# Side-chain swaps in a minibinder against General stress protein 26

A tryptophan sits on a strand of General stress protein 26, from unclassified Aquimarina, with an aspartate two positions away on either side. From there the binding site runs across hydrophobic strand residues to a loop carrying a leucine and two prolines. Nothing here was measured: structures and outcomes alike are computed predictions.

Target sequence: MVKVTKNNIRNTIEEIQNAILITKLGYLPPHISLLQTKEFDNKGNIWFLSDKYSVCNQDLLISNEATLIYSKPESSYFLSLFGKGEIIDDPEKLEELYNEEDVTYVKKREKETLTAIKFEILKADYWDDLNRESNTIFTKDYLE

Starting binder: SESERRLEALMRFYIELYGSMMGQAEDMYKNGIINDEQLEQIRVALRRLLDKWLAEAEKEFAQ

The binder has two helices. Helix 1 lies along target L28 to I32, while helix 2 reaches from target I20 and L34 to F78 and W127. Each variant is built on the current lead, initially the starting binder, and compared with it.

## K52E

With K52E, the binder's predicted hold on the target loosens sharply. On helix 2, K52 lies against target F78 and W127 and forms a salt bridge with target D125. Glutamate keeps the aromatic contacts and adds a hydrogen bond to target S134, but puts a negative charge beside D125. Repulsion is the likely cost, and the swap is dropped.

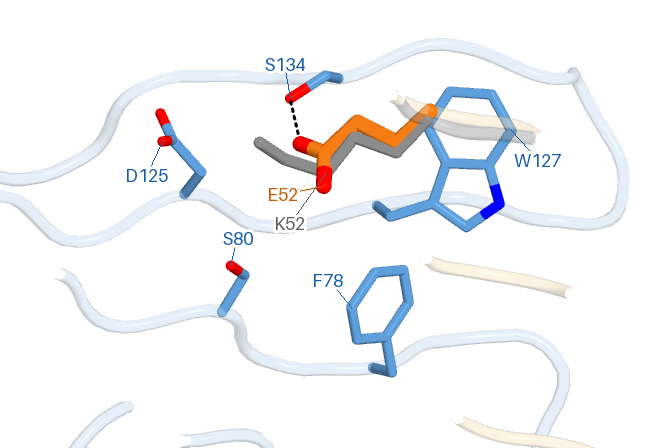
K52E near target F78, D125, W127 and S134, with the old side chain gray, the new one orange and target residues blue. The close-ups each come from a single predicted structure, whose polar contacts are dashed; the text goes by what most predictions agree on, which may be fewer bonds.

## E16Y and A45M

For E16Y with A45M, the computed call on binding is strongly unfavorable. On helix 1, E16 rests against target L28, whereas tyrosine only grazes target P29. On helix 2, methionine presses against target I20 and S71, which alanine hardly reached. Binder L17, M21 and Q41 each lose a contact too, suggesting that the added bulk shifts the fit. Either swap could be responsible, and neither is kept.

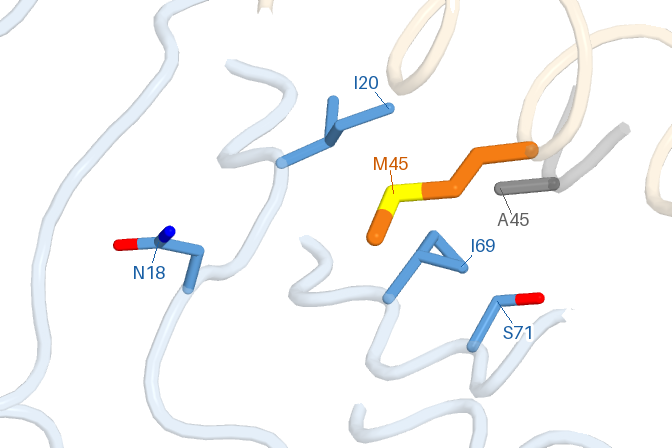
A45M beside target N18, I20, I69 and S71.

## V44L and D51L

Carrying V44L and D51L, the binder roughly matches the current lead in predicted binding. Both sit on helix 2. Leucine at 44 meets target P73 as valine did, while leucine at 51 retains little of the aspartate's contact with target W127. Binder Q41 and R48 each lose a hydrogen bond to the target backbone, apparently at little net cost. The lead stays.

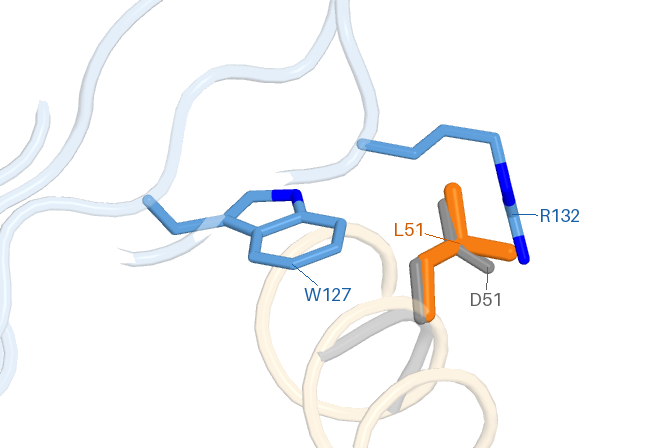
D51L beside target W127 and R132.

## I42L and R48K

Once I42L and R48K are present, the binder's hold is expected to loosen greatly. On helix 2, R48 hydrogen-bonds to target S71 and the backbone of K72, P73 and S75, and pairs with target D129. Of those polar links, lysine keeps only the one to S75. Leucine at 42 retains target I20 and trades L34 for I32.

Arginine's branched head can serve more partners than lysine's single amine, which plausibly explains the loss, though the pairing prevents a firm assignment. Both swaps are discarded.

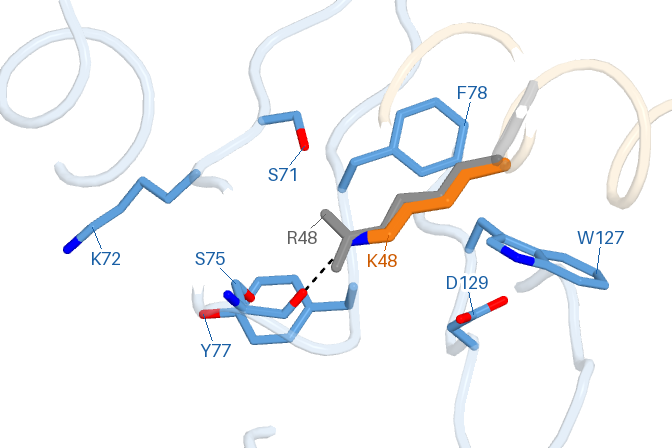
R48K among target S71, K72, S75, F78 and D129.

## Q24M

With Q24M installed, the design is predicted to be an inferior binder. On helix 1, Q24 hydrogen-bonds to the backbone of target P30 and I32. Methionine lies along target P29 through I32 but makes neither bond. The wider nonpolar contact apparently does not repay the loss of the amide, so glutamine stays.

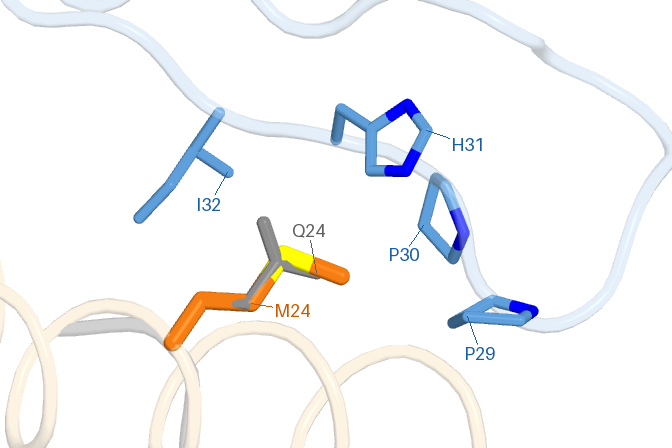
Q24M alongside target P29, P30, H31 and I32.

## L17A and S20Y

With L17A and S20Y, the modelled hold on the target tightens. These positions are about a turn apart on helix 1. Alanine at 17 gives up target L28 but keeps P30, and tyrosine at 20 covers target L28 and P29, where serine scarcely reached the loop. Binder F13 also picks up target Y27.

A ring suits a leucine and proline surface, and the smaller neighbor may let the loop settle closer, but neither swap is tested alone. Both are carried into the new lead.

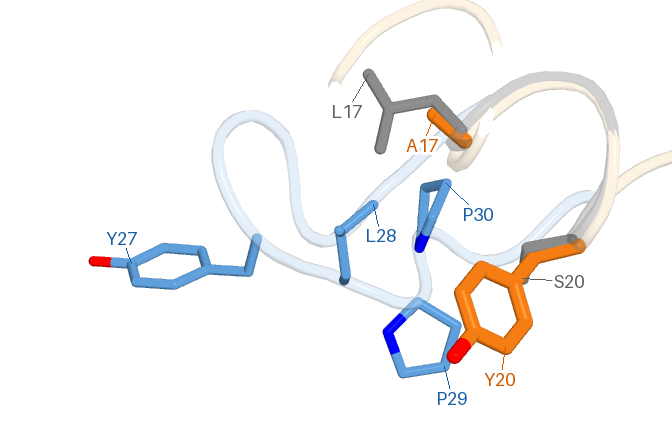
L17A and S20Y against target Y27, L28, P29 and P30.

## F13W

The predicted verdict on F13W is neutral. On helix 1, F13 already touches target G26, Y27 and L28. Tryptophan keeps these and extends to target P30, so the loop seems to accommodate a larger ring without rewarding it. The lead keeps phenylalanine.

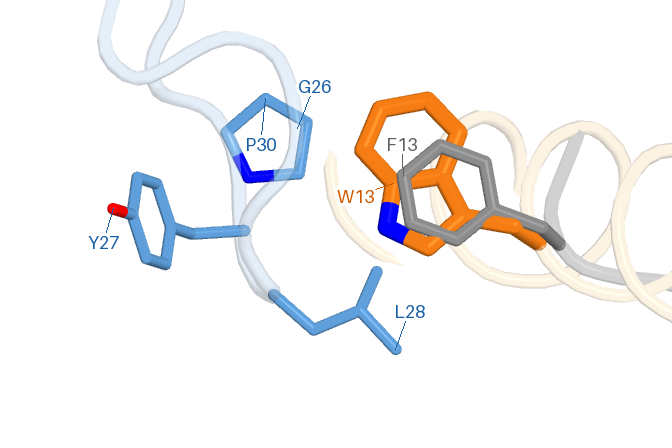
F13W beside target G26, Y27, L28 and P30.

## E16D

The E16D variant is about level with the current lead in computed binding. Both acids rest against target L28 from helix 1, and the shorter side chain appears to reach far enough. The swap is not adopted.

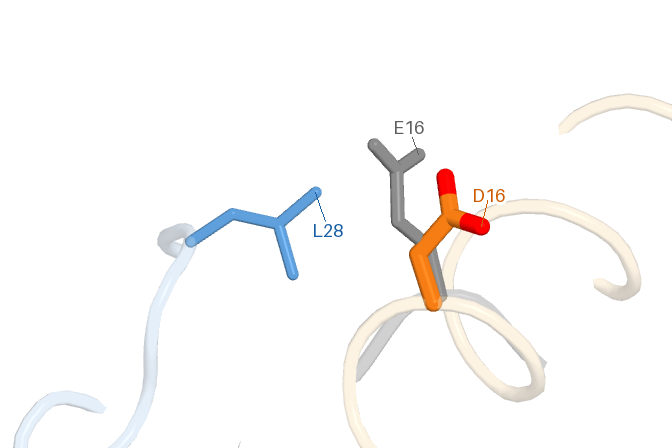
E16D next to target L28.

## M21L and E56P

Given M21L and E56P, the binder's hold is predicted to weaken drastically. In the lead, M21 on helix 1 nestles among target I22, P30 and I32, while E56 on helix 2 hydrogen-bonds to target S134 near D125. The variant cannot be placed reliably on the target, so there are no new contacts to interpret. Proline may disrupt the helix, or branched leucine may fit less well than flexible methionine. Neither goes forward.

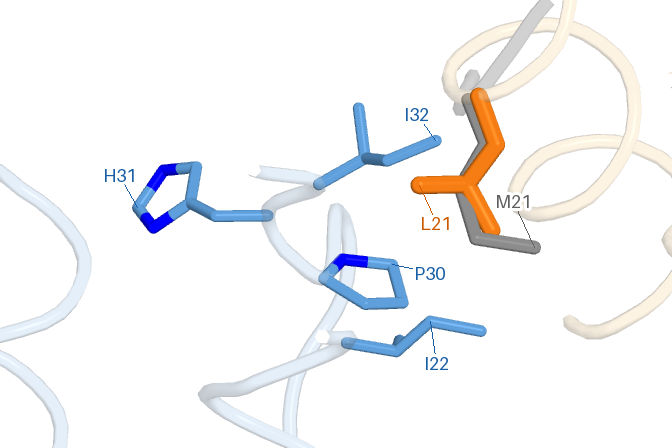
M21L with target I22, P30, H31 and I32.

## Q24H and K52L

With Q24H and K52L in place, the design comes out as a poorer binder in the prediction. Histidine keeps the hydrogen bond to the backbone of target I32 but loses the one to P30. Leucine still lies against target F78 and W127 but cannot form the salt bridge with D125. Contacts also shift along the target loop, where binder F13 and A17 lose ground. Either missing polar link could contribute, and the lead is unchanged.

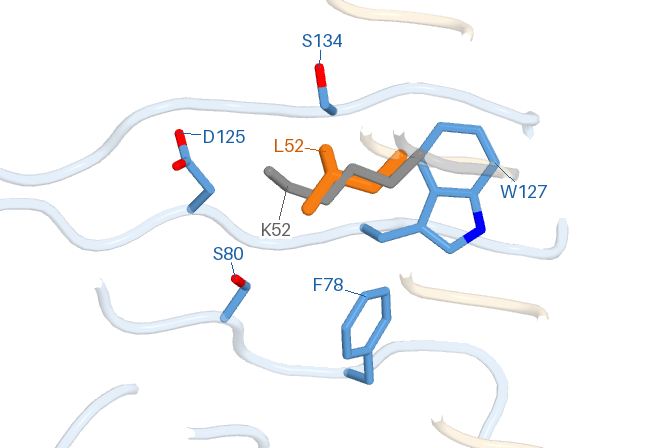
K52L among target F78, S80, D125, W127 and S134.

## I42N and E56L

With I42N and E56L, the computed grip on the target becomes much weaker. In the lead, I42 meets target I20, and E56 bonds to target S134. No dependable bound arrangement emerges for this variant. A polar asparagine facing a hydrophobic strand is a reasonable suspect, but E56L cannot be cleared. Both are dropped.

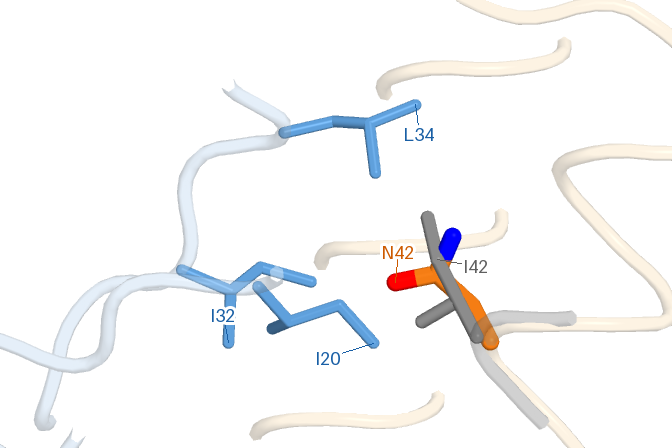
I42N near target I20, I32 and L34, with the variant laid onto the current lead's pose.

## Y20E and K52Q

For Y20E with K52Q, the modelled effect on binding is neutral. Glutamate at 20 keeps target P29 and loses L28. Glutamine at 52 stays against target F78 and W127, exchanging the D125 salt bridge for a hydrogen bond to target S80.

Unless the swaps offset each other, neither the tyrosine ring nor the positive charge is essential. That supports repulsion as the main problem with K52E. The lead retains Y20 and K52.

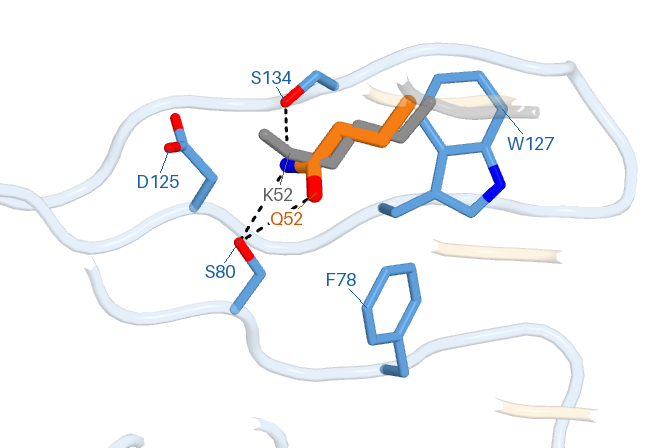
K52Q near target F78, S80, D125 and W127.

## Q24L

Bearing Q24L, the binder falls far behind the current lead in predicted binding. Leucine still touches target H31 and I32, but glutamine's hydrogen bonds to the backbone are gone. As with methionine, the likely penalty is leaving those backbone groups without a partner. Leucine may fare worse because it also lacks methionine's reach to the target prolines. Q24 stays.

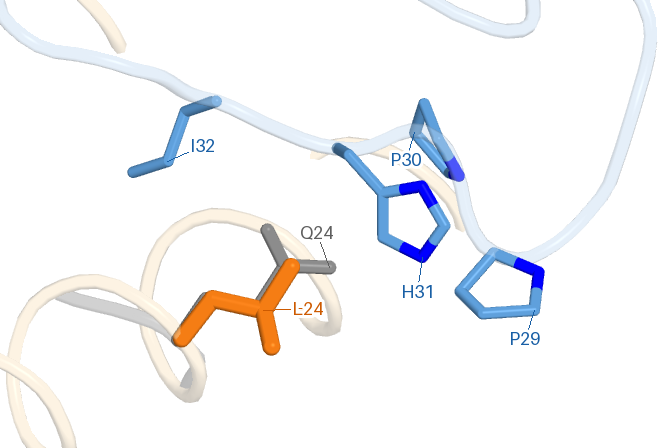
Q24L alongside target P29, P30, H31 and I32.

## A55S

When A55S is present, the binder's hold is expected to stay about the same. Alanine and serine both sit against target W127 from helix 2, and the added hydroxyl finds no new target partner. Either small side chain seems acceptable, and alanine remains.

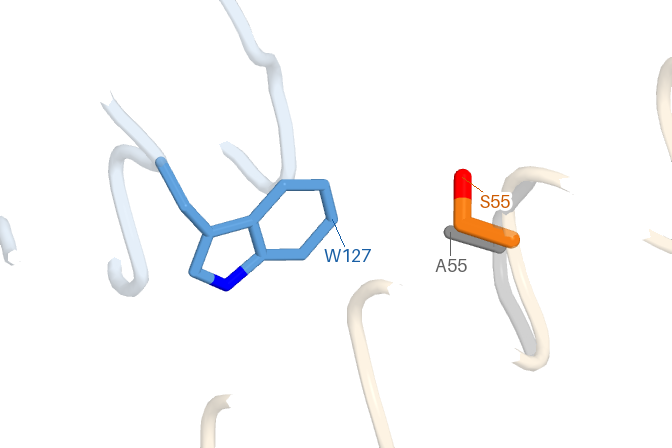
A55S against target W127.

## M28L and I42V

With M28L and I42V installed, the design is modelled as an equivalent binder. On helix 1, leucine at binder position 28 only brushes target I32, which methionine contacted more fully. Valine at 42 preserves the contact with target I20. Shorter hydrophobic side chains seem tolerated here, at least together, but the pair is not adopted.

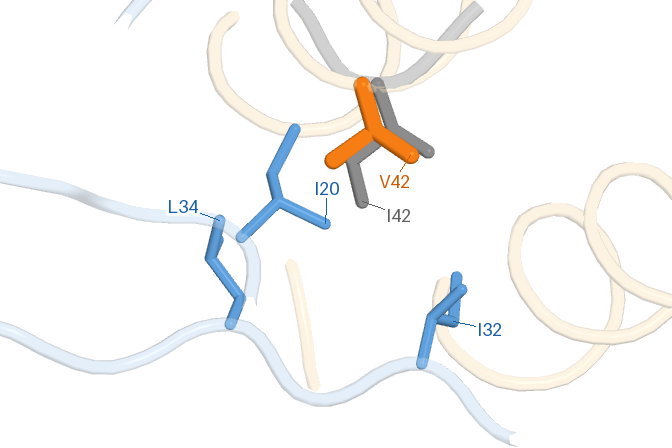
I42V near target I20, I32 and L34.

## L49V

With L49V, the predicted hold on the target tightens. In the current lead, L49 on helix 2 only skims target I22, I69, F78 and S80. Valine sits more closely against I69 and F78, perhaps because a compact side chain lets the helix seat better on these strands. The gain comes even though binder R48 loses its bond to the backbone of target P73, and binder D51 loses a salt bridge with target R132. This variant becomes the lead.

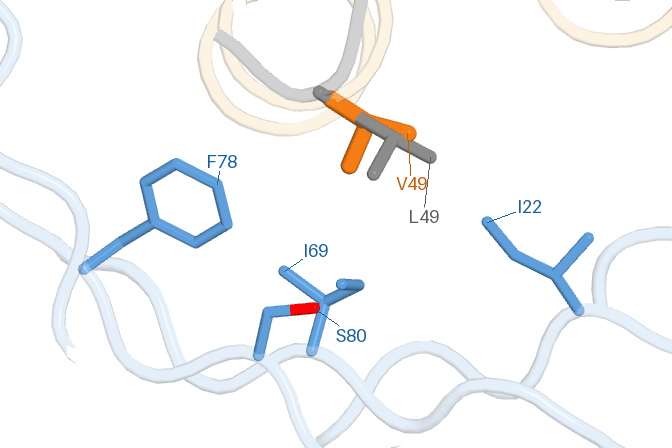
L49V facing target I22, I69, F78 and S80.

## The overall best design

The best design carries L17A, S20Y and L49V. It is predicted to bind far better than the starting binder, and its interface is modelled with confidence.

Final sequence: SESERRLEALMRFYIEAYGYMMGQAEDMYKNGIINDEQLEQIRVALRRVLDKWLAEAEKEFAQ

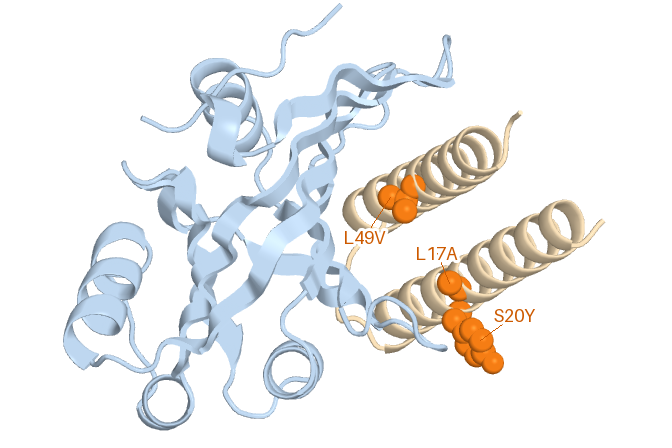
The whole final complex, with the target pale blue, the binder pale orange and the side chains changed by L17A, S20Y and L49V as orange spheres.

## What this target wants

The predictions favor well-placed polar side chains amid hydrophobic packing. The clearest case is binder Q24, whose amide bonds to the backbone of target P30 and I32. Binder R48 also looks worth keeping for target D129 and the S71 to S75 stretch, although that evidence comes from a paired swap. At binder position 52, lysine suits target F78, W127 and D125, and glutamine appears workable.

Around the target's L28 to P30 loop, the favored arrangement is an aromatic residue at binder position 13, with A17 and Y20 together and M21 alongside. On helix 2, the predictions prefer valine to leucine at 49, and accept isoleucine or valine at 42 and alanine or serine at 55.

They argue against an acid at binder position 52 and a nonpolar replacement at 24. Less certainly, because these swaps came in pairs, they also discourage extra bulk at 16 and 45, a polar residue at 42 and proline at 56.